The target is a prevent-host-death family protein from Micrococcales.

Target sequence: MCAAKILPPTRTENFSTFLRHPNSVIEKLEQGEIRLVRRGAEDLVIARVSQNSESREALEHLARLIAASLDDATCDRMANSLADEYPWIEFLPVDERREFVGSYFRLLRASAKLGAFGRVTELLNSWEGTAEAYALGLEPVAIDKDFLASDKALVPAPRA

Starting binder sequence: MSEEEKRERLEELRAVFRQLRARVDALDGDDDEDVKAARKRLIQYSFSVGREMREIEKQLEEMA

Backbone model:
Amino acid sequence: MCAAKILPPTRTENFSTFLRHPNSVIEKLEQGEIRLVRRGAEDLVIARVSQNSESREALEHLARLIAASLDDATCDRMANSLADEYPWIEFLPVDERREFVGSYFRLLRASAKLGAFGRVTELLNSWEGTAEAYALGLEPVAIDKDFLASDKALVPAPRA
Amino acid sequence: MSEEEKRERLEELRAVFRQLRARVDALDGDDDEDVKAARKRLIQYSFSVGREMREIEKQLEEMA
């Protein structure tokens, strides 16, 4: 039975507790980051800069080394390895798999440096959509700004 | 097209892409033939938008 053992301590505090007693919450950061629970809003995380920057620096260094080492053969091996996590890669043509791999590691490096990873999620979603289009045998179409604002971009009402 | 114009267009396309993908995701799993056809059409547009985004990204890299 492992549930009663050394699980990380409860790392949760009410946001109101933090606002009223900030130093007591800050002292607990010595043991790691704390989740601040908010009523009716997205939870936040508070952490010491040093704990956060060590991990991001390591990720940035690793991503830099991988990106600097990429040639076609290395991209192909990386794409095969990444396909274990992202099976949709298999639907991409080889040149686009290589493009994806390069973009992925360059963006990881930049994201680690900034501490914000939303663009990595967007990149993955973009390439998954491309792979889905290839899997469906779809051809690209001309992009029309008026179309995207028109009823042609609309579909039957979303499911409730 | 200038570097500034390319960056502005890229941000435009990113916003459009997020909207298209959100709509595709909202229609996932529906067996209605009209919904499936609409979902496929949205995927096709997101594919075209994504391709243009990547082309602009390449052009910006070449200018750096």
């Amino acid at each position: 039975m492992c549930a009663a053992k050394i699980l990380p301590p409860t790392r949760t505090e009410n946001f109101s507790t933090f606002l009223r007693h900030p130093n007591s919450v800050i002292e607990k950061l010595e043991q790691g980051e704390i989740r601040l629970v908010r009523r009716g809003a997205e939870d936040l995380v508070i952490a010491r800069v040093s704990q956060n920057s060590e991990s991001r620096e390591a990720l940035e260094h690793l991503a830099r080394l991988i990106a600097a080492s990429l040639d076609d053969a290395t991209c192909d091996r990386m794409a095969n390895s990444l396909a274990d996590e992202y099976p949709w890669i298999e639907f991409l043509p080889v040149d686009e798999r290589r493009e994806f791999v390069g973009s992925y590691f360059r963006l990881l490096r930049a994201s680690a440096k900034l501490g914000a990873f939303g663009r990595v999620t967007e990149l993955l979603n973009s390439w998954e959509g491309t792979a889905e289009a290839y899997a469906l045998g779809l051809e690209p179409v001309a992009i029309d700004k008026d179309f995207l604002a028109s009823d042609k971009a609309l579909v039957p009402a979303p499911r409730a | 097209m200038s570097e500034e114009e390319k960056r502005e267009r890229l941000e435009e396309l990113r916003a459009v892409f997020r909207q298209l993908r959100a709509r595709v995701d909202a229609l996932d799993g529906d067996d209605d033939e009209d919904v499936k056809a609409a979902r496929k059409r949205l995927i096709q547009y997101s594919f075209s938008v994504g391709r243009e985004m990547r082309e602009i990204e390449k052009q910006l890299e070449e200018m750096a």

All structures and binding effects described here are computed predictions, not experimental measurements.

With I43→K/S48→V/R51→Y, predicted binding suffers badly. In the starting binder, I43 rests against target A133, L136 and L138, S48 hydrogen-bonds to the backbone of target V141, and R51 lies on target P140. A charge in that greasy patch may be costly, but the mutant has no reliable pose to inspect. The starting binder remains the parent sequence, which only an improvement replaces.

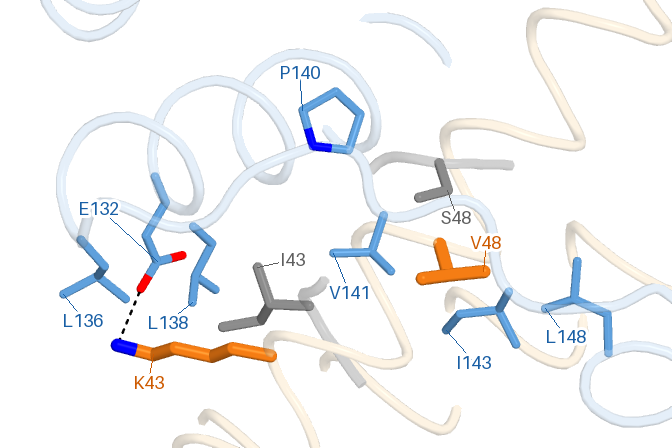
I43→K and S48→V near target L136, L138 and V141, with old side chains gray, new ones orange and target residues blue. Only one of the repeated predictions is pictured each time, with dashes for its possible hydrogen bonds; only those that persist from model to model count as bonds in the text.

The predicted outcome of L27→F/A38→D/Q44→A is no real change in binding. Binder positions 27 and 38 make no lasting contact before or after. A44 loses glutamine's hydrogen bond to the backbone of target E139 but still touches V141, so that bond appears dispensable.

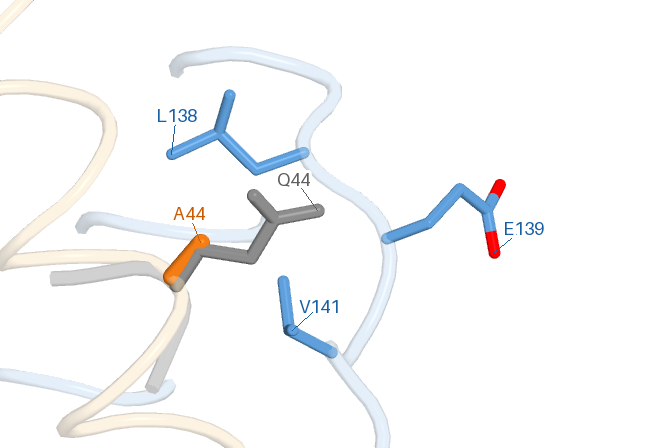
Q44→A beside target L138, E139 and V141.

Next is R21→T/R54→W/E61→F, and modeled binding worsens sharply. The binder gives up two salt bridges, R21 to target E132 and E61 to target R106, plus R54's hydrogen bond to target T130. Both new aromatic rings find packing partners, which apparently cannot make up for the polar pairings.

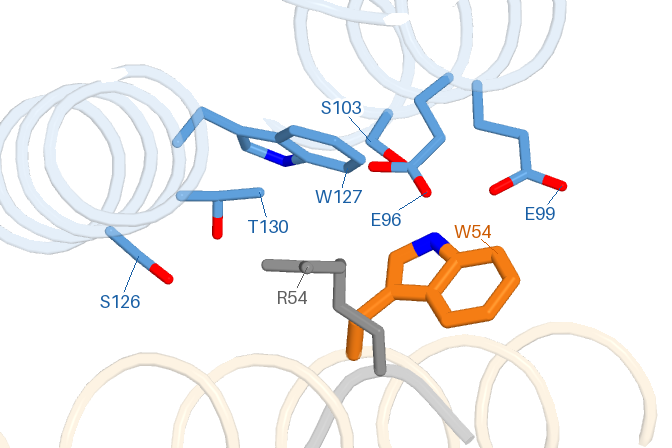
R54→W among target E99, W127 and T130.

When E12→Q/D30→W/R54→K is modeled, the complex is greatly destabilized, with no dependable pose. Of these binder residues, only R54 has steady contacts in the parent sequence, with target W127 and T130. That makes it a suspect, although the other mutations cannot be cleared.

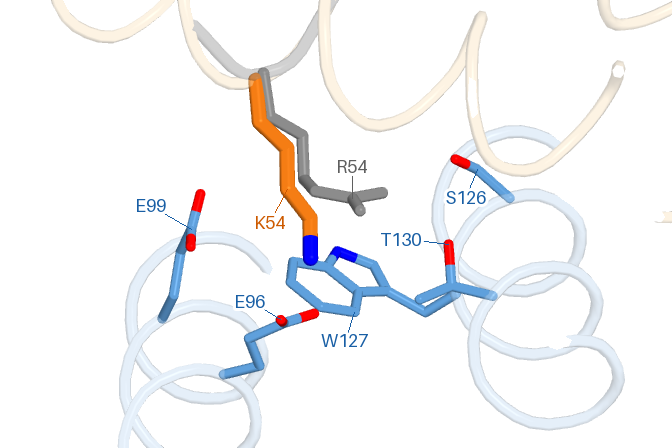
R54→K laid onto the parent sequence's pose, near target W127 and T130.

Built from the parent sequence, F17→R/R39→A/R41→K/R54→K is predicted to be the weaker binder. A39 drops a salt bridge to target E132. K54 leaves target W127 and T130 for E96 and E99, while binder K58 loses its own bridge to E99. Lysine thus keeps arginine's charge without doing the same job, and new hydrogen bonds from binder R17 to target S126 and T130 do not rescue the mutant.

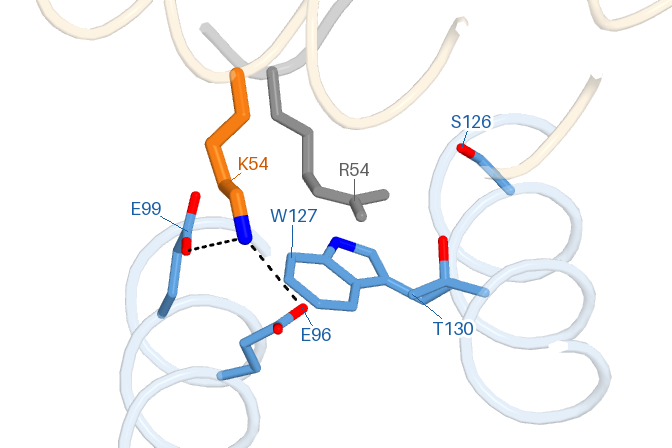
R54→K with target E96, E99, W127 and T130.

If the binder receives L10→R/Y45→Q/M53→W, it is expected to bind more strongly. On its second helix, Y45 simply leans on target V141 and F147, whereas Q45 keeps the F147 contact and hydrogen-bonds to the backbone of A142 and D144. An amide is a natural partner for exposed backbone. W53 reaches target E122 and S126, which methionine does not. These gains plausibly outweigh placing R10 near the like charge of target R119. This mutant becomes the parent sequence.

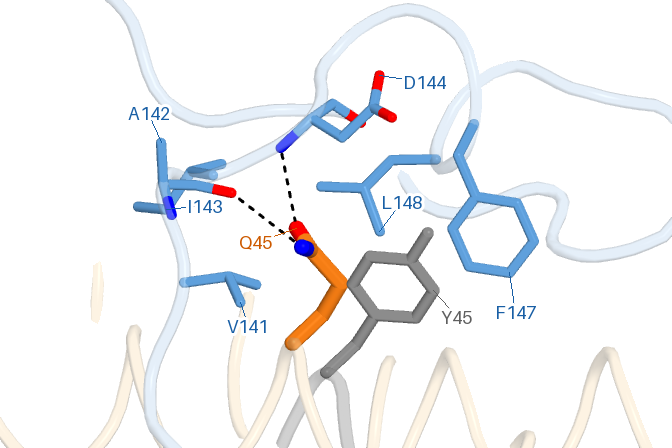
Y45→Q beside target A142, D144 and F147.

With R9→Y/Q19→G/R39→E/K58→N, predicted binding suffers. The binder's first helix loses much of its hold on the target's tail, from V155 to R159. Its second helix loses salt bridges to target E132 and E99. Every mutation removes something, so none can be singled out.

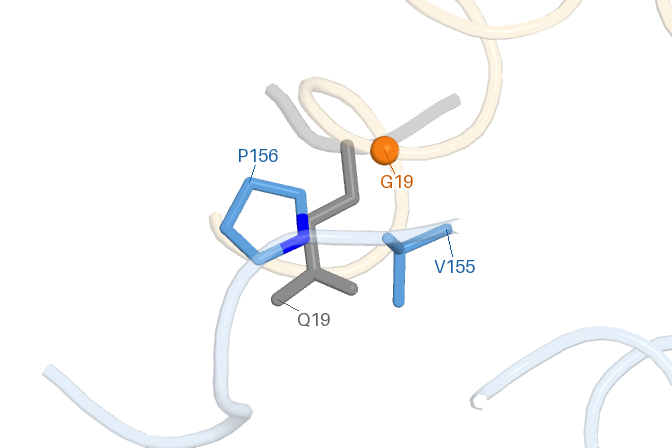
Q19→G next to target V155 and P156.

The computed outcome of F17→H/L27→M/K40→L is essentially unchanged binding. H17 still offers a flat ring to target S126, and position 27 only grazes target K152 either way. L40 meets target L138, much as the hydrocarbon stem of lysine presumably does.

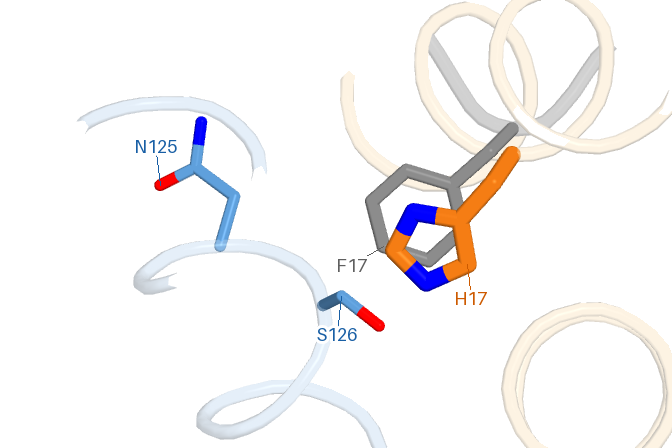
F17→H beside target N125 and S126.

For S2→T/F17→H/R21→Q/R51→A, the prediction is that binding worsens. Binder position 2 has no stable contact, and H17 is tolerated in the previous mutant. Suspicion therefore falls on two broken salt bridges, R21 to target E132 and R51 to target E96, though contacts with the target's tail also disappear.

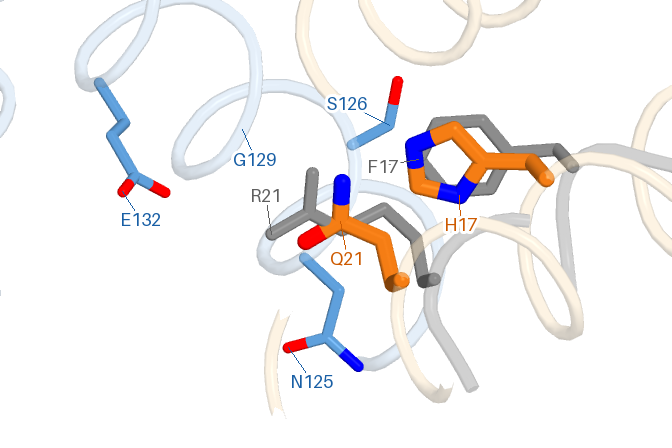
F17→H and R21→Q with target S126, G129 and E132.

When R7→E/L42→A/E57→M is modeled, the complex is stabilized. E7, on the first helix, takes over E57's salt bridge with target R119, while M57 settles against the hydrophobic target L107. The smaller A42 still reaches target F147. The benefit may come from keeping a charge pair while adding a nonpolar contact. This is the new parent sequence.

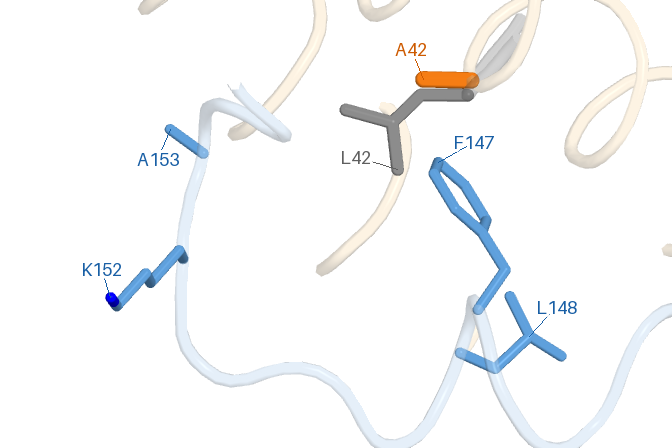
L42→A near target F147 and A153.

The R10→M/R14→N/G50→P/E52→D mutant is predicted to be a far weaker binder, and no trustworthy pose emerges. In the parent sequence, R14 pairs with target E122, and the backbone of G50 hydrogen-bonds to target S126. Proline lacks a backbone NH and tends to kink helices, making it a likely, though unproven, cause.

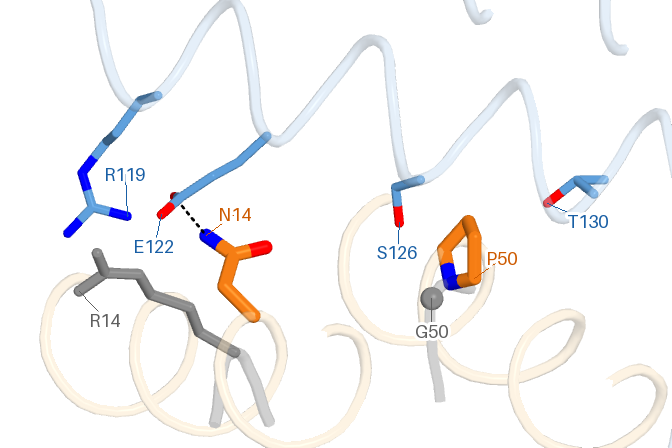
R14→N and G50→P with target E122 and S126.

If the binder carries R10→F/V49→W/E52→L/E61→W, it is expected to bind less strongly. The bulky rings all find partners: F10 on target R119, W49 on target I143 and K145, and W61 on target S103 and L107. However, E61's salt bridge to target R106 goes, as does binder R23's hydrogen bond to target F147. Bulk again seems a poor trade for polar pairing.

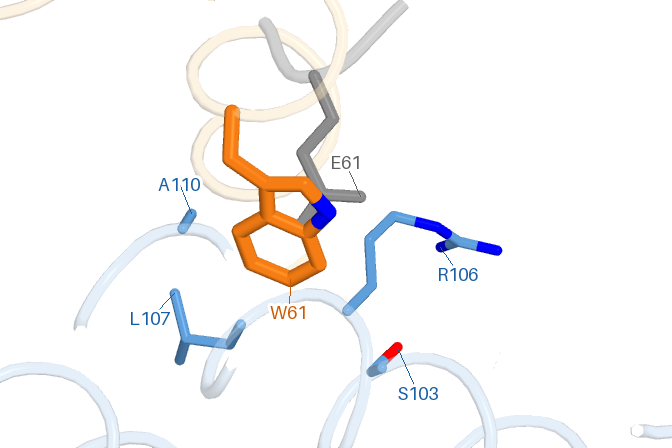
E61→W among target S103, R106 and L107.

With E7→K/Q45→E/R54→H, modeled binding suffers. The binder shifts, and its E11 replaces E7 as the partner of target R119. E45 loses the hydrogen bond to target A142, perhaps because glutamate lacks glutamine's donor group. The shorter H54 keeps target S126 and W127 but no longer bonds to T130.

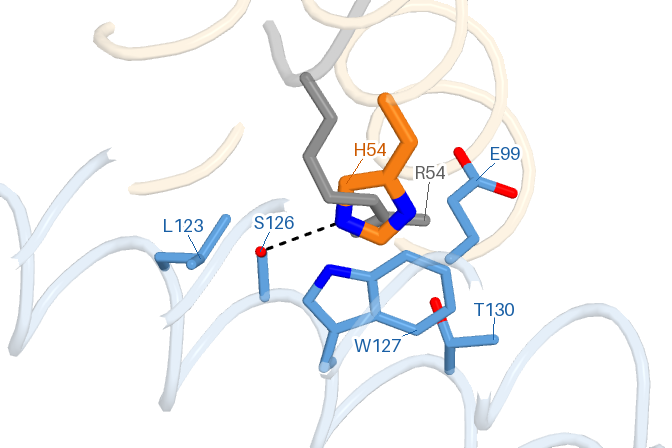
R54→H beside target S126, W127 and T130.

The predicted outcome of A26→G/Q44→V/M57→I/E61→A is a large loss of binding. A61 cannot pair with target R106, and V44 forfeits the hydrogen bond to target E139, while I57 stays on target L107. The contacts alone hardly explain so large a drop. Glycine and the beta-branched valine and isoleucine may also weaken the binder's helices.

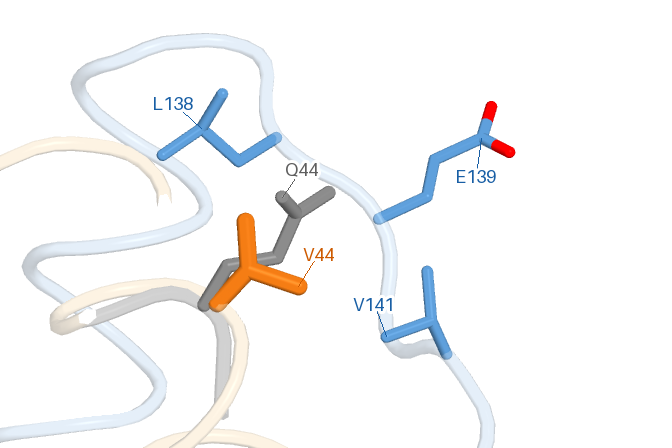
Q44→V with target L138, E139 and V141.

Next is R14→A/F17→H/A38→Q/S46→Q, and computed binding improves. Q46 reaches target G129, where serine has no stable contact. A14 surrenders a salt bridge to target E122, but binder W53 now hydrogen-bonds to that residue, and binder R23 pairs with target D151. Contacts at positions 17 and 38 barely change. No single mutation can claim the gain, and all four pass into the parent sequence.

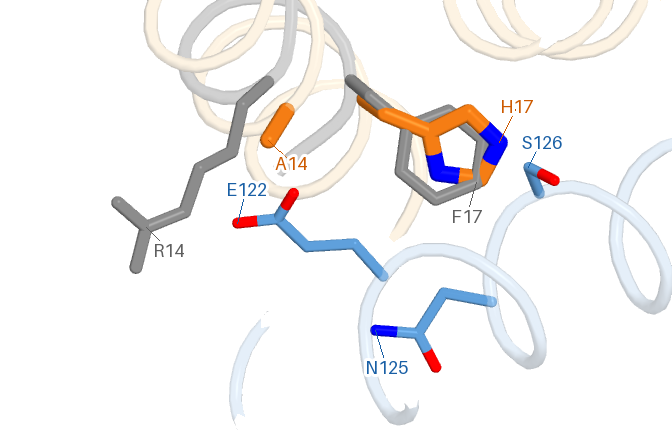
F17→H and R14→A near target E122, N125 and S126.

When A26→M/Q46→E/S48→E is modeled, the complex is about as stable as before. M26 makes no lasting contact, E46 sits near the like charge of target E132, and E48 touches target V141 without serine's hydrogen bond. A new backbone hydrogen bond between binder Q44 and target V141 may compensate.

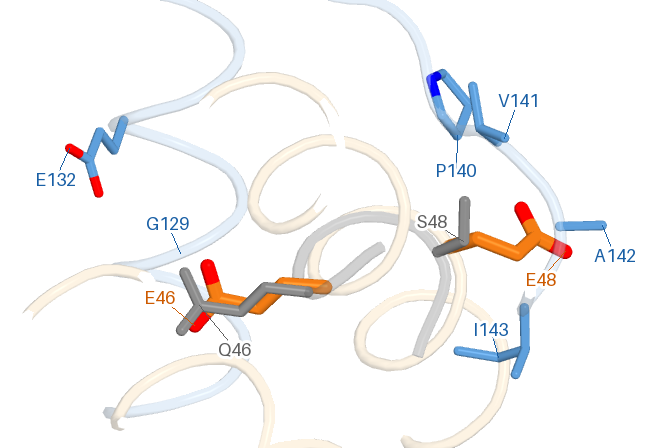
S48→E and Q46→E with target G129, E132 and V141.

The L27→Y/I43→Q/R51→G mutant is predicted to be neither stronger nor weaker than the parent sequence. Q43 only brushes target L136 and L138, G51 lets go of target P140, and binder R39 loses its bridge to target E132. The contacts do not reveal why this costs so little, but neither I43 nor R51 looks essential here.

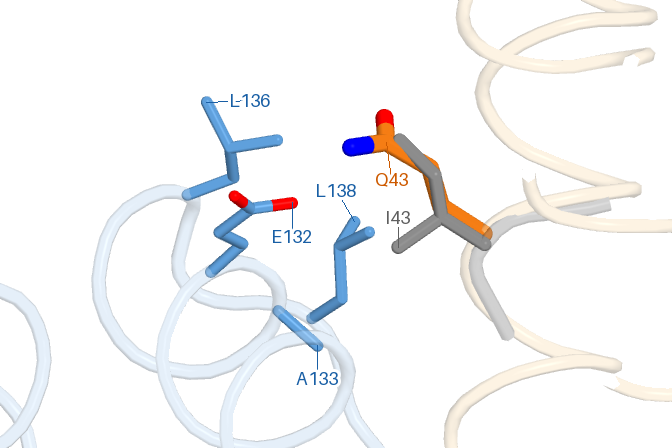
I43→Q near target E132, A133, L136 and L138.

If the binder takes on Q19→E/R41→E/A42→N, it is expected to bind about as strongly. Positions 41 and 42 both stay against target F147. Salt bridges from R41 to target D144 and from R23 to target D151 vanish, suggesting that these pairings with the target's loop contribute little.

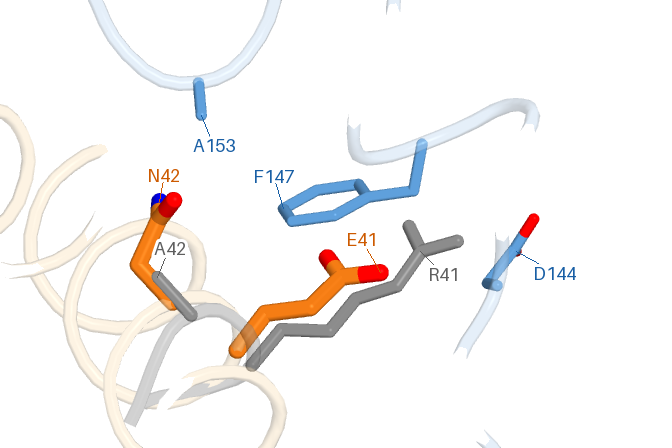
R41→E and A42→N beside target D144 and F147.

The best design overall combines L10→R/Y45→Q/M53→W, R7→E/L42→A/E57→M and R14→A/F17→H/A38→Q/S46→Q. It is predicted to bind far better than the starting binder, and its interface is modeled with confidence.

Final binder sequence: MSEEEKEERREELAAVHRQLRARVDALDGDDDEDVKAQRKRAIQQQFSVGREWREIMKQLEEMA

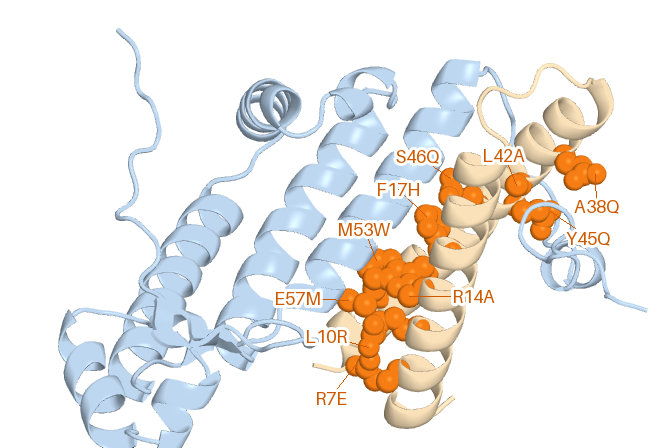
The final complex, with the target pale blue, the binder pale orange and side chains that differ from the start as orange spheres.

The predictions favor a binder that meets this target's helices with well-matched polar groups. Arginine suits binder position 54, where it lies on target W127 and hydrogen-bonds to S126 and T130. Glutamate at 61 answers target R106, and arginine at 21 answers target E132. Every mutant replacing one of these three fares worse, although always alongside other mutations.

Along the target's loop, the models favor glutamine at binder position 45 to bond with the backbone. Binder F47, against target A133, Y134 and P140, and L20, against target L148, supply hydrophobic packing, though neither is tested by mutation. Predicted gains also accompany an acid at 7 facing target R119, glutamine at 46 near target G129, tryptophan at 53 beside target E122 and methionine at 57. Binder position 17 accepts phenylalanine or histidine, and 40 to 44, 48 and 51 each tolerate some substitution.

The predictions argue against trading the key polar residues for aromatic bulk and, more tentatively, against proline at 50, lysine at 43 or several poor helix formers at once. They favor intact helices whose side chains each suit the target group they face.